Reshaping a minibinder for a Burkholderia adhesin

The surface this binder covers is a stretch of beta strands, bordered by loops and the start of a helix, where aromatic and aliphatic side chains lie among acidic ones. It belongs to a surface-adhesin E family protein from Burkholderia, and the sequence may represent just one domain.

Target: MRTQSGLLEYETATTKYRGSNVVVWYRVTYDQPQSAPIGNYDREVVRVDIDCANDTAVFLAETFLLRGEAIFSPGVQTPAGQIGPDSLIHYVEQAACKSQ

Starting binder: SKEEVEAIAKEIVDLPEEEIKEVLKELMERTKSPKKVFAVIEEVEKEKGKTSKLSLKVTAFLKRYAHFILPPDQNSLALQ

Co-folded model of the target and the binder:
């Protein structure tokens, strides 16, 4: 999915389906480097467990990268979160949940 | 605005980390602006001093939270 700021992609080859849940890797590649308190990065790579029935998700892994090198990989012990309408993760949900 | 960011930072700088997290979560929901939220984080760190930083866990949480509530283009933090 092409956006104004970059590219949102999900990986079909590594997607796993378990009942109404789908575990998927997605990545956001920015056209310009991003600046945040965690450092500078141009890509986020995220593994997420999406509950297609309840529209919730749990982040399993996340890595921020700059020029192909991982710069930060935070811990991902977050509770399930509600997927907001028109949100970034909503588009991942639509693509991944549609592909059964 | 810069004045608003500085005012918010000064108001919350002395709060426990968990309360700062909740204030910033609400700020992101209200403003729809991760840029503003992270500007407040940077200002809080300046008020606390260079060796005092908010937990990287709080910062990462807020970045992930933006994925749940904002469209892809509003998640951008480009410097330009």
């Amino acid at each position: 999915m092409r956006t104004q700021s970059g590219l949102l992609e999900y990986e079909t080859a590594t997607t796993k389906y378990r009942g109404s849940n789908v575990v998927v890797w997605y990545r956001v590649t920015y056209d310009q480097p991003q600046s945040a308190p965690i450092g500078n990065y141009d890509r986020e790579v995220v593994r997420v467990d999406i509950d297609c029935a309840n529209d919730t998700a749990v982040f399993l892994a996340e890595t921020f990268l700059l020029r192909g090198e991982a710069i930060f990989s935070p811990g991902v012990q977050t509770p399930a979160g509600q997927i907001g309408p028109d949100s970034l993760i909503h588009y991942v949900e639509q693509a991944a949940c549609k592909s059964q | 605005s810069k004045e608003e960011v500085e005012a918010i930072a000064k108001e919350i700088v002395d709060l426990p980390e968990e309360e700062i997290k909740e204030v910033l979560k609400e700020l992101m929901e209200r403003t729809k602006s991760p840029k503003k939220v992270f500007a407040v984080i940077e200002e809080v760190e300046k008020e606390k001093g260079k060796t005092s930083k908010l937990s990287l866990k709080v910062t990462a949480f807020l970045k992930r939270y933006a994925h749940f509530i904002l469209p892809p283009d509003q998640n951008s933090l480009a410097l330009q």

The 80-residue binder meets the target with its third and fourth helices and the tail that follows them. All structures and binding changes here are computed by a model, and none is measured. Each step makes replacements in the binder and is compared with the working design, the best up to that point.

What does I41N+S76T+L79F do, in the third helix and tail? Result: predicted binding is far weaker. The model cannot place this variant reliably, so its contacts are unknown. Binder I41 originally rests on target P37, while S76 and L79 meet target Q34 and S35. A polar asparagine may suit the proline ring poorly, but any of the replacements could be responsible.

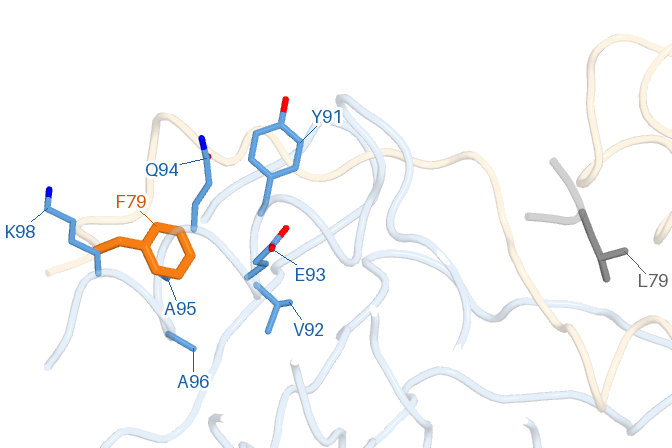
L79F, laid onto the earlier pose near target Y91, Q94 and K98, with the old side chain gray, the new one orange and target residues blue. The close-ups each come from a single predicted structure, whose polar contacts are dashed; the discussion ignores those that don't recur across predictions.

How does E42V+L77Y+L79T fare in the same regions? Result: it ranks worse, again with no dependable pose. Binder E42 lies against target P37, L77 makes backbone hydrogen bonds with target Q34 and S35, and L79 touches S35. All three replacements face one loop, so their effects are hard to separate.

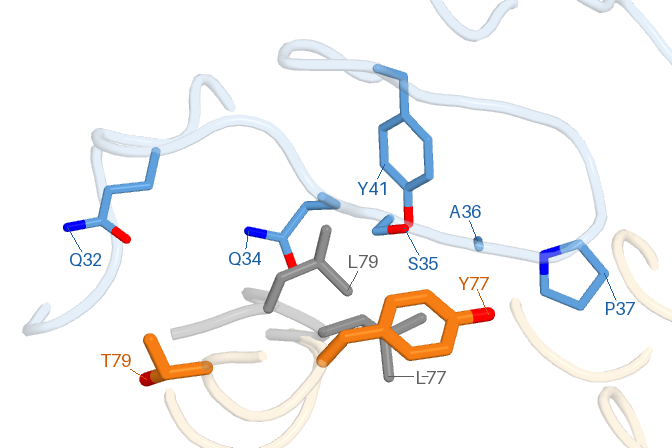
L77Y and L79T with target Q34, S35, A36 and P37.

What about K63R+L70Y+D73S, in the fourth helix and tail? Result: the variant is predicted to bind much worse, and its placement is uncertain. Binder K63 forms a salt bridge with target E44, L70 bonds to the backbone of target L88, and D73 hydrogen-bonds to target T3, Q4 and S5. Serine, shorter and uncharged, may be unable to sustain the aspartate's network.

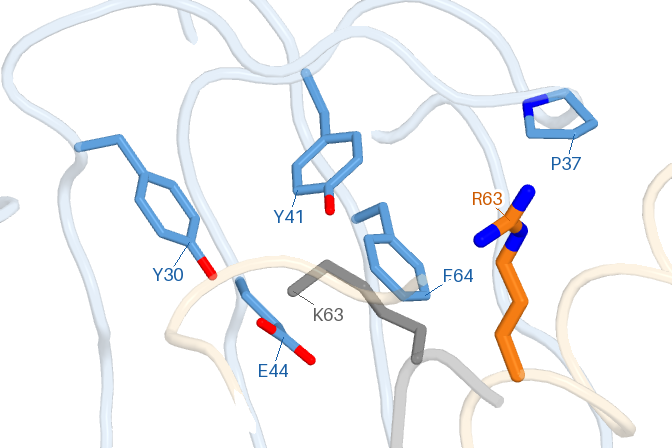
K63R among target Y30, Y41, E44 and F64.

How does H67Q+D73S+A78S compare? Result: it ranks far worse, without a settled pose. Binder H67 hydrogen-bonds to target Y26 and E44 and leans on F59 and L88, whereas A78 only grazes target Q34. This step alters a well-connected helix position and removes D73 again, and either could explain the drop.

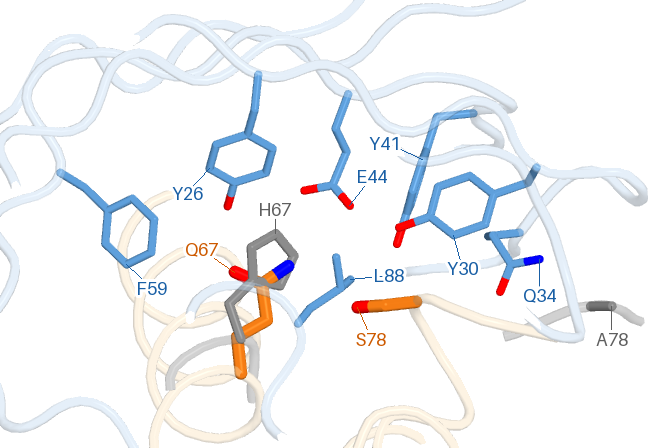
H67Q and A78S with target Y26, Q34, E44 and F59.

What happens with F68L+N75V+L79P, at the end of the fourth helix and in the tail? Result: predicted binding is stronger, and this becomes the working design. Binder L68 stays against target F59, G81, Q82 and I83 and keeps its backbone bonds to G84 and S87, though it no longer reaches A57 or I89. V75 offers target L88 a nonpolar partner in place of asparagine, while P79 leaves target S35 and just brushes Q32. Binder H67 loses its hydrogen bond to target E44. Better matching of nonpolar surfaces may help, but the contacts do not clearly account for the gain.

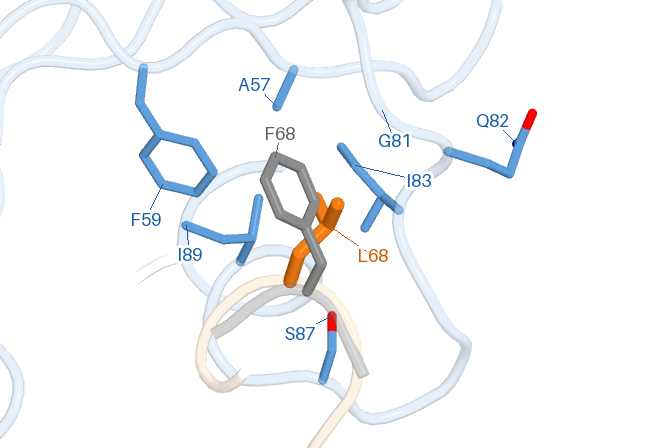
F68L beside target F59, G81, Q82 and I83.

Where does F38L+E42K+P72S lead? Result: to a much worse rank and an unresolved pose. In the third helix, binder F38 touches target A36 and E42 skims P37. In the tail, P72 nestles against target T3, L88 and Y91. Serine gives up both the nonpolar ring and the rigidity of proline, a plausible cost.

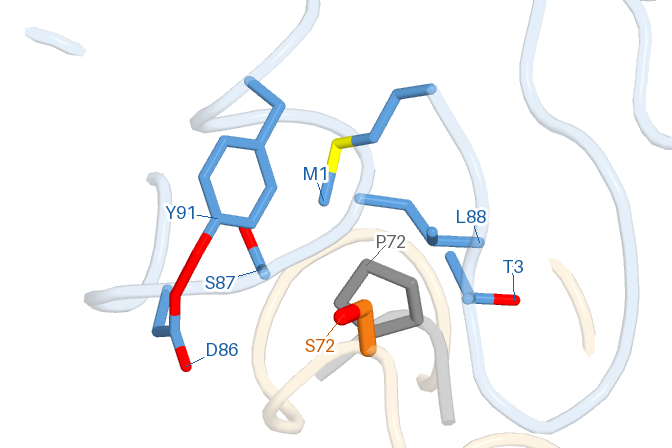
P72S near target T3, L88 and Y91.

What is the effect of L68E+Q80D, which introduces two acids? Result: predicted binding is far weaker, and no reliable pose emerges. Binder Q80 has no consistent partner, so suspicion falls on position 68. A carboxylate beside target F59 and I83 would probably shed water without finding a compensating charge.

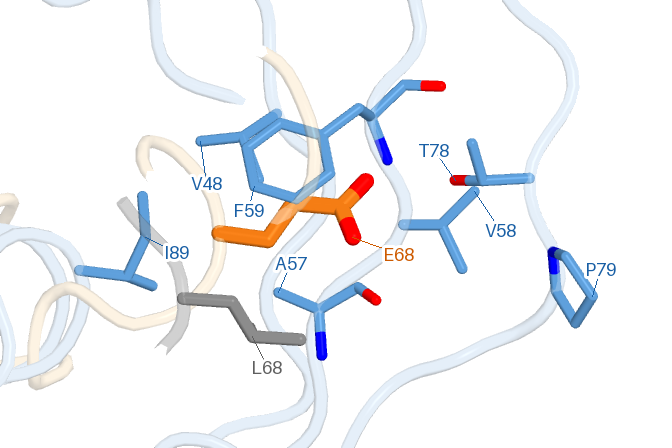
L68E, laid onto the earlier pose, with target A57, F59 and I89.

And the bulkier side chains of H67Y+P72Y+S76L? Result: this variant is predicted to bind far worse. Binder H67 and P72 both adjoin target L88, and S76 touches target Y30. Enlarging all three could crowd that area, though the predicted complex is too uncertain to show it.

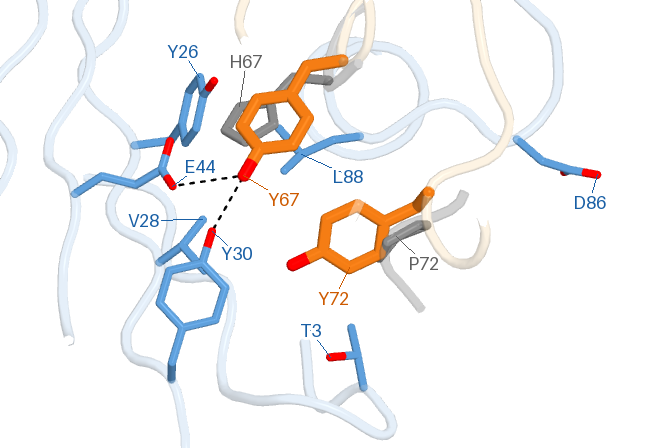
H67Y and P72Y with target T3, Y26, Y30 and L88.

How does L56F+L68R+S76L turn out? Result: it ranks worse. Binder F56 meets target I38 and F72 just as leucine does. R68 keeps the backbone bonds and adds a hydrogen bond to the backbone of target Q82, but loses I83. L76 spreads onto target T3, G6 and V28, while binder P72 and D73 each lose a contact with the target's N-terminus. As with glutamate, charge may be unwelcome at 68.

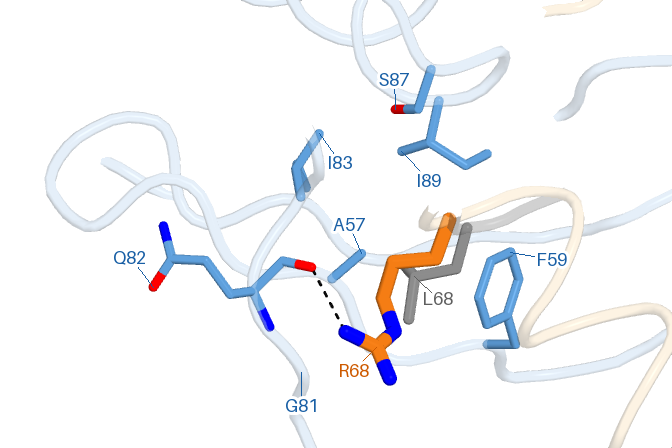
L68R beside target F59, Q82 and I83.

What comes of T59I+R64L+L70P, along the fourth helix and just beyond? Result: much weaker predicted binding, with no trustworthy pose. Binder T59 touches target I38, and R64 pairs with target E62 while lying across F59 and V76. Leucine cannot make that salt bridge, and proline at 70 lacks the amide hydrogen that may be needed for the backbone bond to target L88.

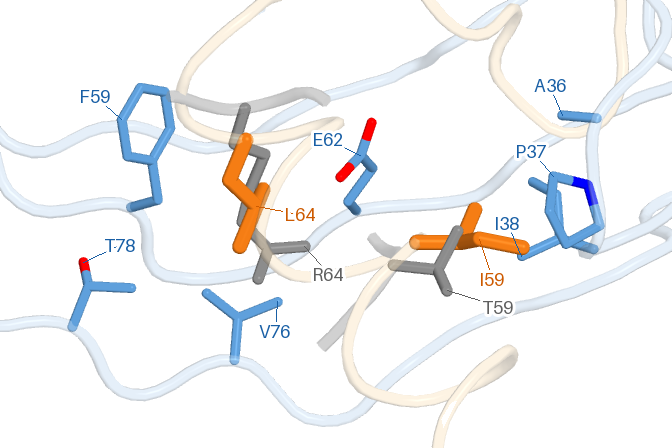
R64L and T59I, laid onto the earlier pose, with target I38, F59 and E62.

What about R64K+L70G+L77V, which retains the charge at 64? Result: it ranks far worse, and the model cannot position it with confidence. Lysine lacks the broad, flat group that arginine presents to target E62. Glycine may loosen the backbone beside target L88, and branched valine may disturb the backbone bond from 77 to target Q34. None is tested alone.

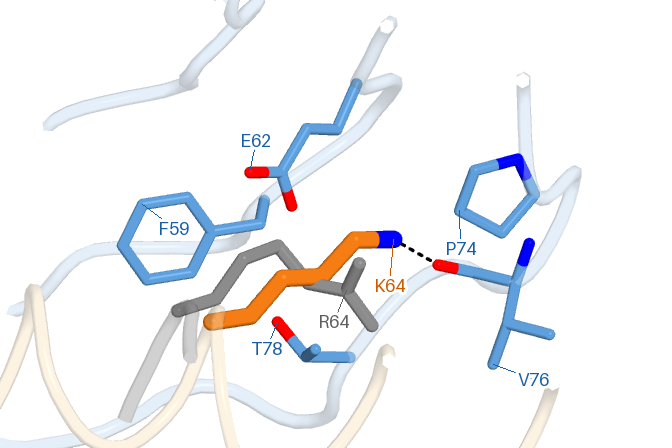
R64K with target F59, E62 and V76.

How does L56M+V75Y perform, in the fourth helix and tail? Result: it is predicted to bind worse. Binder M56 keeps target I38 and F72. Y75 keeps target L88 and extends to Y30, which binder S76 now loses. The tyrosine may simply displace its neighbor, though these modest shifts explain little.

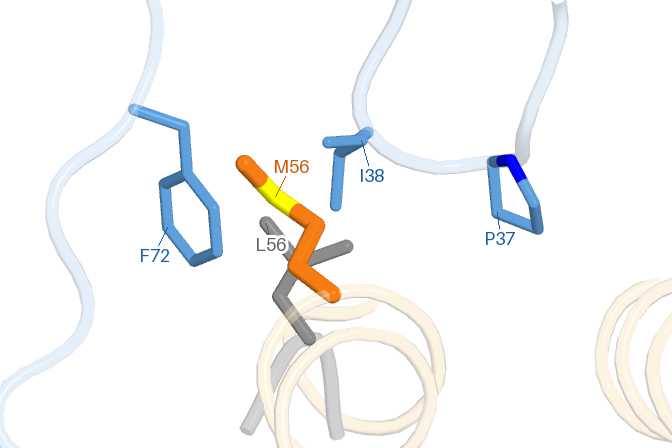
L56M next to target P37, I38 and F72.

What does E42N+S76I bring? Result: the rank is essentially unchanged, and the working design stays. Binder N42 remains at the fringe of target P37. I76 reaches beyond target Y30 to T3, G6, V28 and L88, but binder P72 loses target T3 and D73 loses its bond to the Q4 backbone. Leucine at 76 comes with the same losses, suggesting that bulk here trades one set of contacts for another.

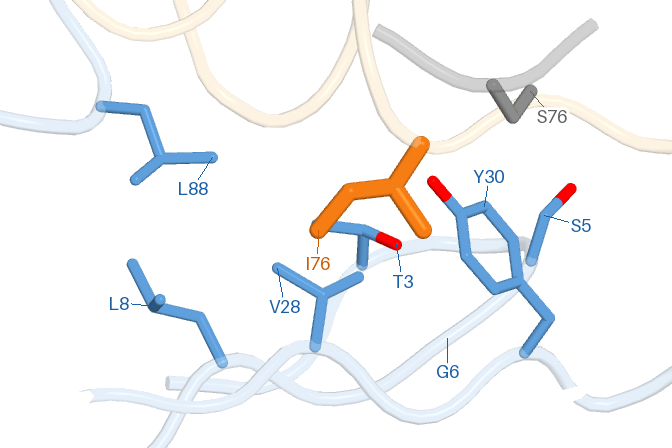
S76I among target T3, V28, Y30 and L88.

What happens with E47L+K63M+H67R, across the third and fourth helices? Result: predicted binding is far stronger, making this the working design. Binder M63 gives up lysine's salt bridge to target E44 and its hydrogen bond to Y30, settling against I38, Y41 and F64. R67 takes over the E44 salt bridge and hydrogen-bonds to target Y30 and Y41, leaving Y26 but staying against L88 and I89. The pair appears to divide the work, with methionine covering nonpolar surface and arginine serving the acid. L47 makes no regular target contact, and individual contributions remain unknown.

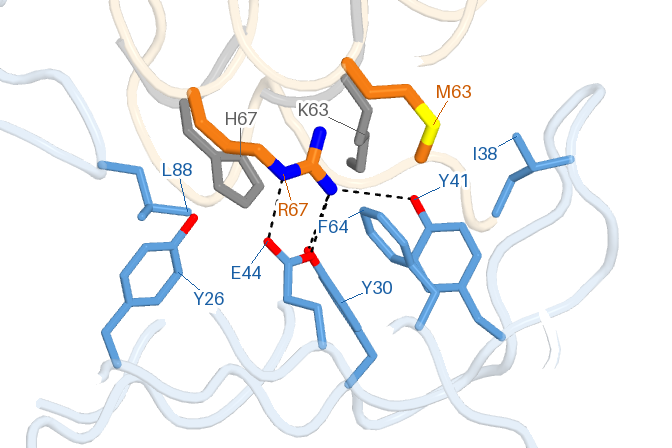
H67R and K63M with target I38, Y41, E44 and F64.

How does L56F+A60L+L70F compare? Result: predicted binding holds about level, and the replacements are not kept. Binder F56 adds target V76 to its contact with F72, while L60 loses F72 and keeps P74. F70 preserves the backbone bond to target L88. Binder R67 loses contact with target Y30 and L88, so gains and losses may cancel.

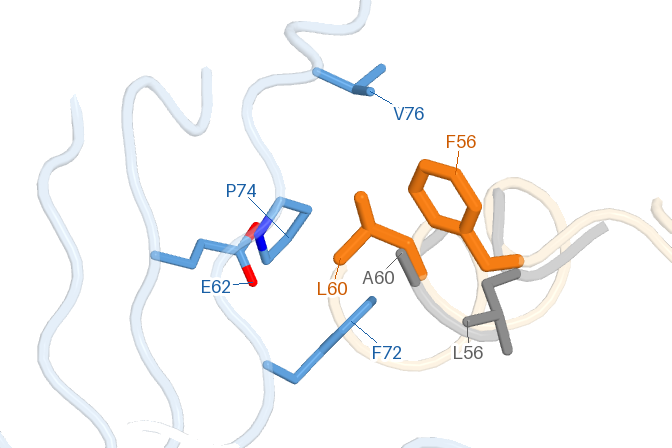
A60L and L56F near target F72, P74 and V76.

What follows from R67K+I69A, at the end of the fourth helix? Result: the design ranks far worse. Binder K67 forms salt bridges with both target E44 and E62, but lacks arginine's hydrogen bonds to Y30 and Y41. Position 69 only skims target S87 with either side chain. Positive charge alone therefore seems insufficient at 67, although losing isoleucine could also affect the binder's own fold.

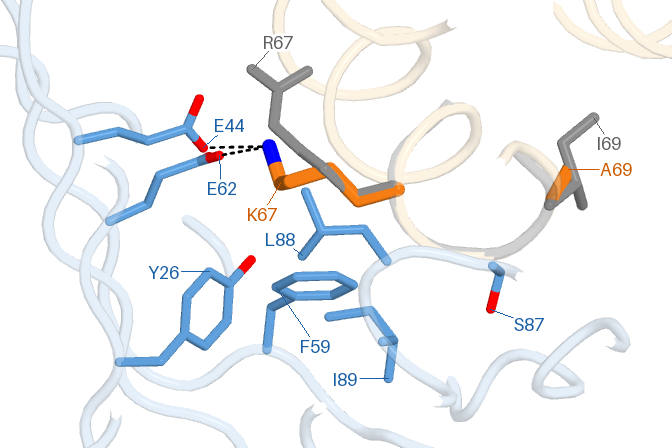
R67K and I69A with target E44, E62, S87 and L88.

And S55I+L77G, in the fourth helix and tail? Result: it is predicted to bind better and becomes the working design. Position 55 has no lasting target contact before or after. Binder G77 gives up leucine's contact with target A36 and its backbone bond to Q34. Meanwhile binder M63 gains target A36, I41 reaches P37, and R67 gains F64 while losing its bond to Y30. Removing the leucine may let the helices settle closer, or I55 may stabilize the binder.

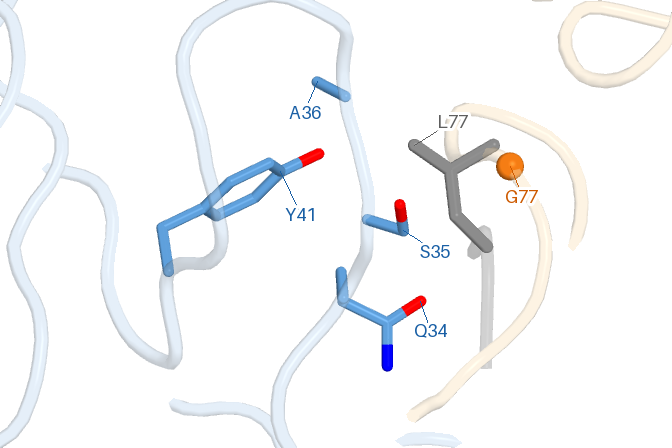
L77G beside target Q34, S35 and A36.

What does L70Y+G77S do in the tail? Result: it ranks about the same and is not carried forward. Binder Y70 holds the backbone bond to target L88, as leucine and phenylalanine do, and S77 only brushes target S35. This tolerance suggests that tyrosine is not the main problem in the earlier K63R+L70Y+D73S, although the surrounding design differs.

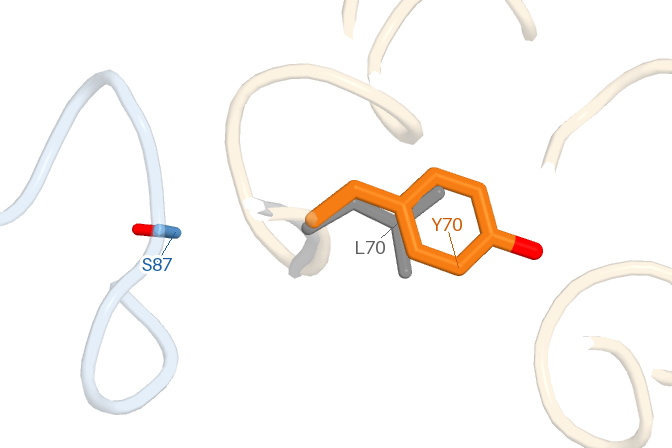
L70Y near target S87.

The best design overall carries E47L+S55I+K63M+H67R+F68L+N75V+L77G+L79P. Its interface is modelled with confidence, and it is predicted to bind far better than the starting binder.

Final binder: SKEEVEAIAKEIVDLPEEEIKEVLKELMERTKSPKKVFAVIEEVEKLKGKTSKLILKVTAFLMRYARLILPPDQVSGAPQ

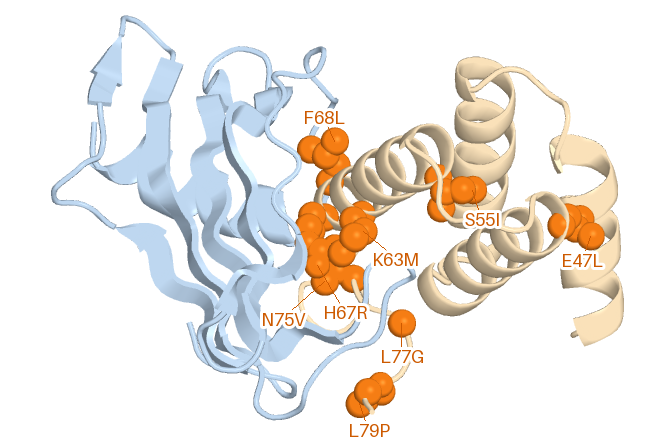
The final complex, with the target pale blue, the binder pale orange and side chains that differ from the start as orange spheres.

What the predictions favor comes from grouped replacements, so advice on any one position is an inference. The binder's fourth helix carries the core of the interface. It does best with methionine at 63 against target I38, Y41 and F64, arginine at 64 facing target E62, arginine at 67 joining target E44 and Y41, and leucine at 68 against target F59 and I83. Binder F38, I41, L56, T59 and A60 cover the nearby target surface around P37, I38, F72 and P74.

In the tail, the predictions favor a backbone bond from 70 to target L88, with leucine or an aromatic side chain there. They also favor proline at 72 against target L88 and Y91, aspartate at 73 for the target's N-terminus, compact nonpolar valine at 75, and a small residue at 77. The choices to avoid are charge at 68, lysine in place of either arginine, proline or glycine at 70, and the loss of P72 or D73. Extra bulk at 56, 75 or 76 brings no predicted benefit, even when it touches more of the target.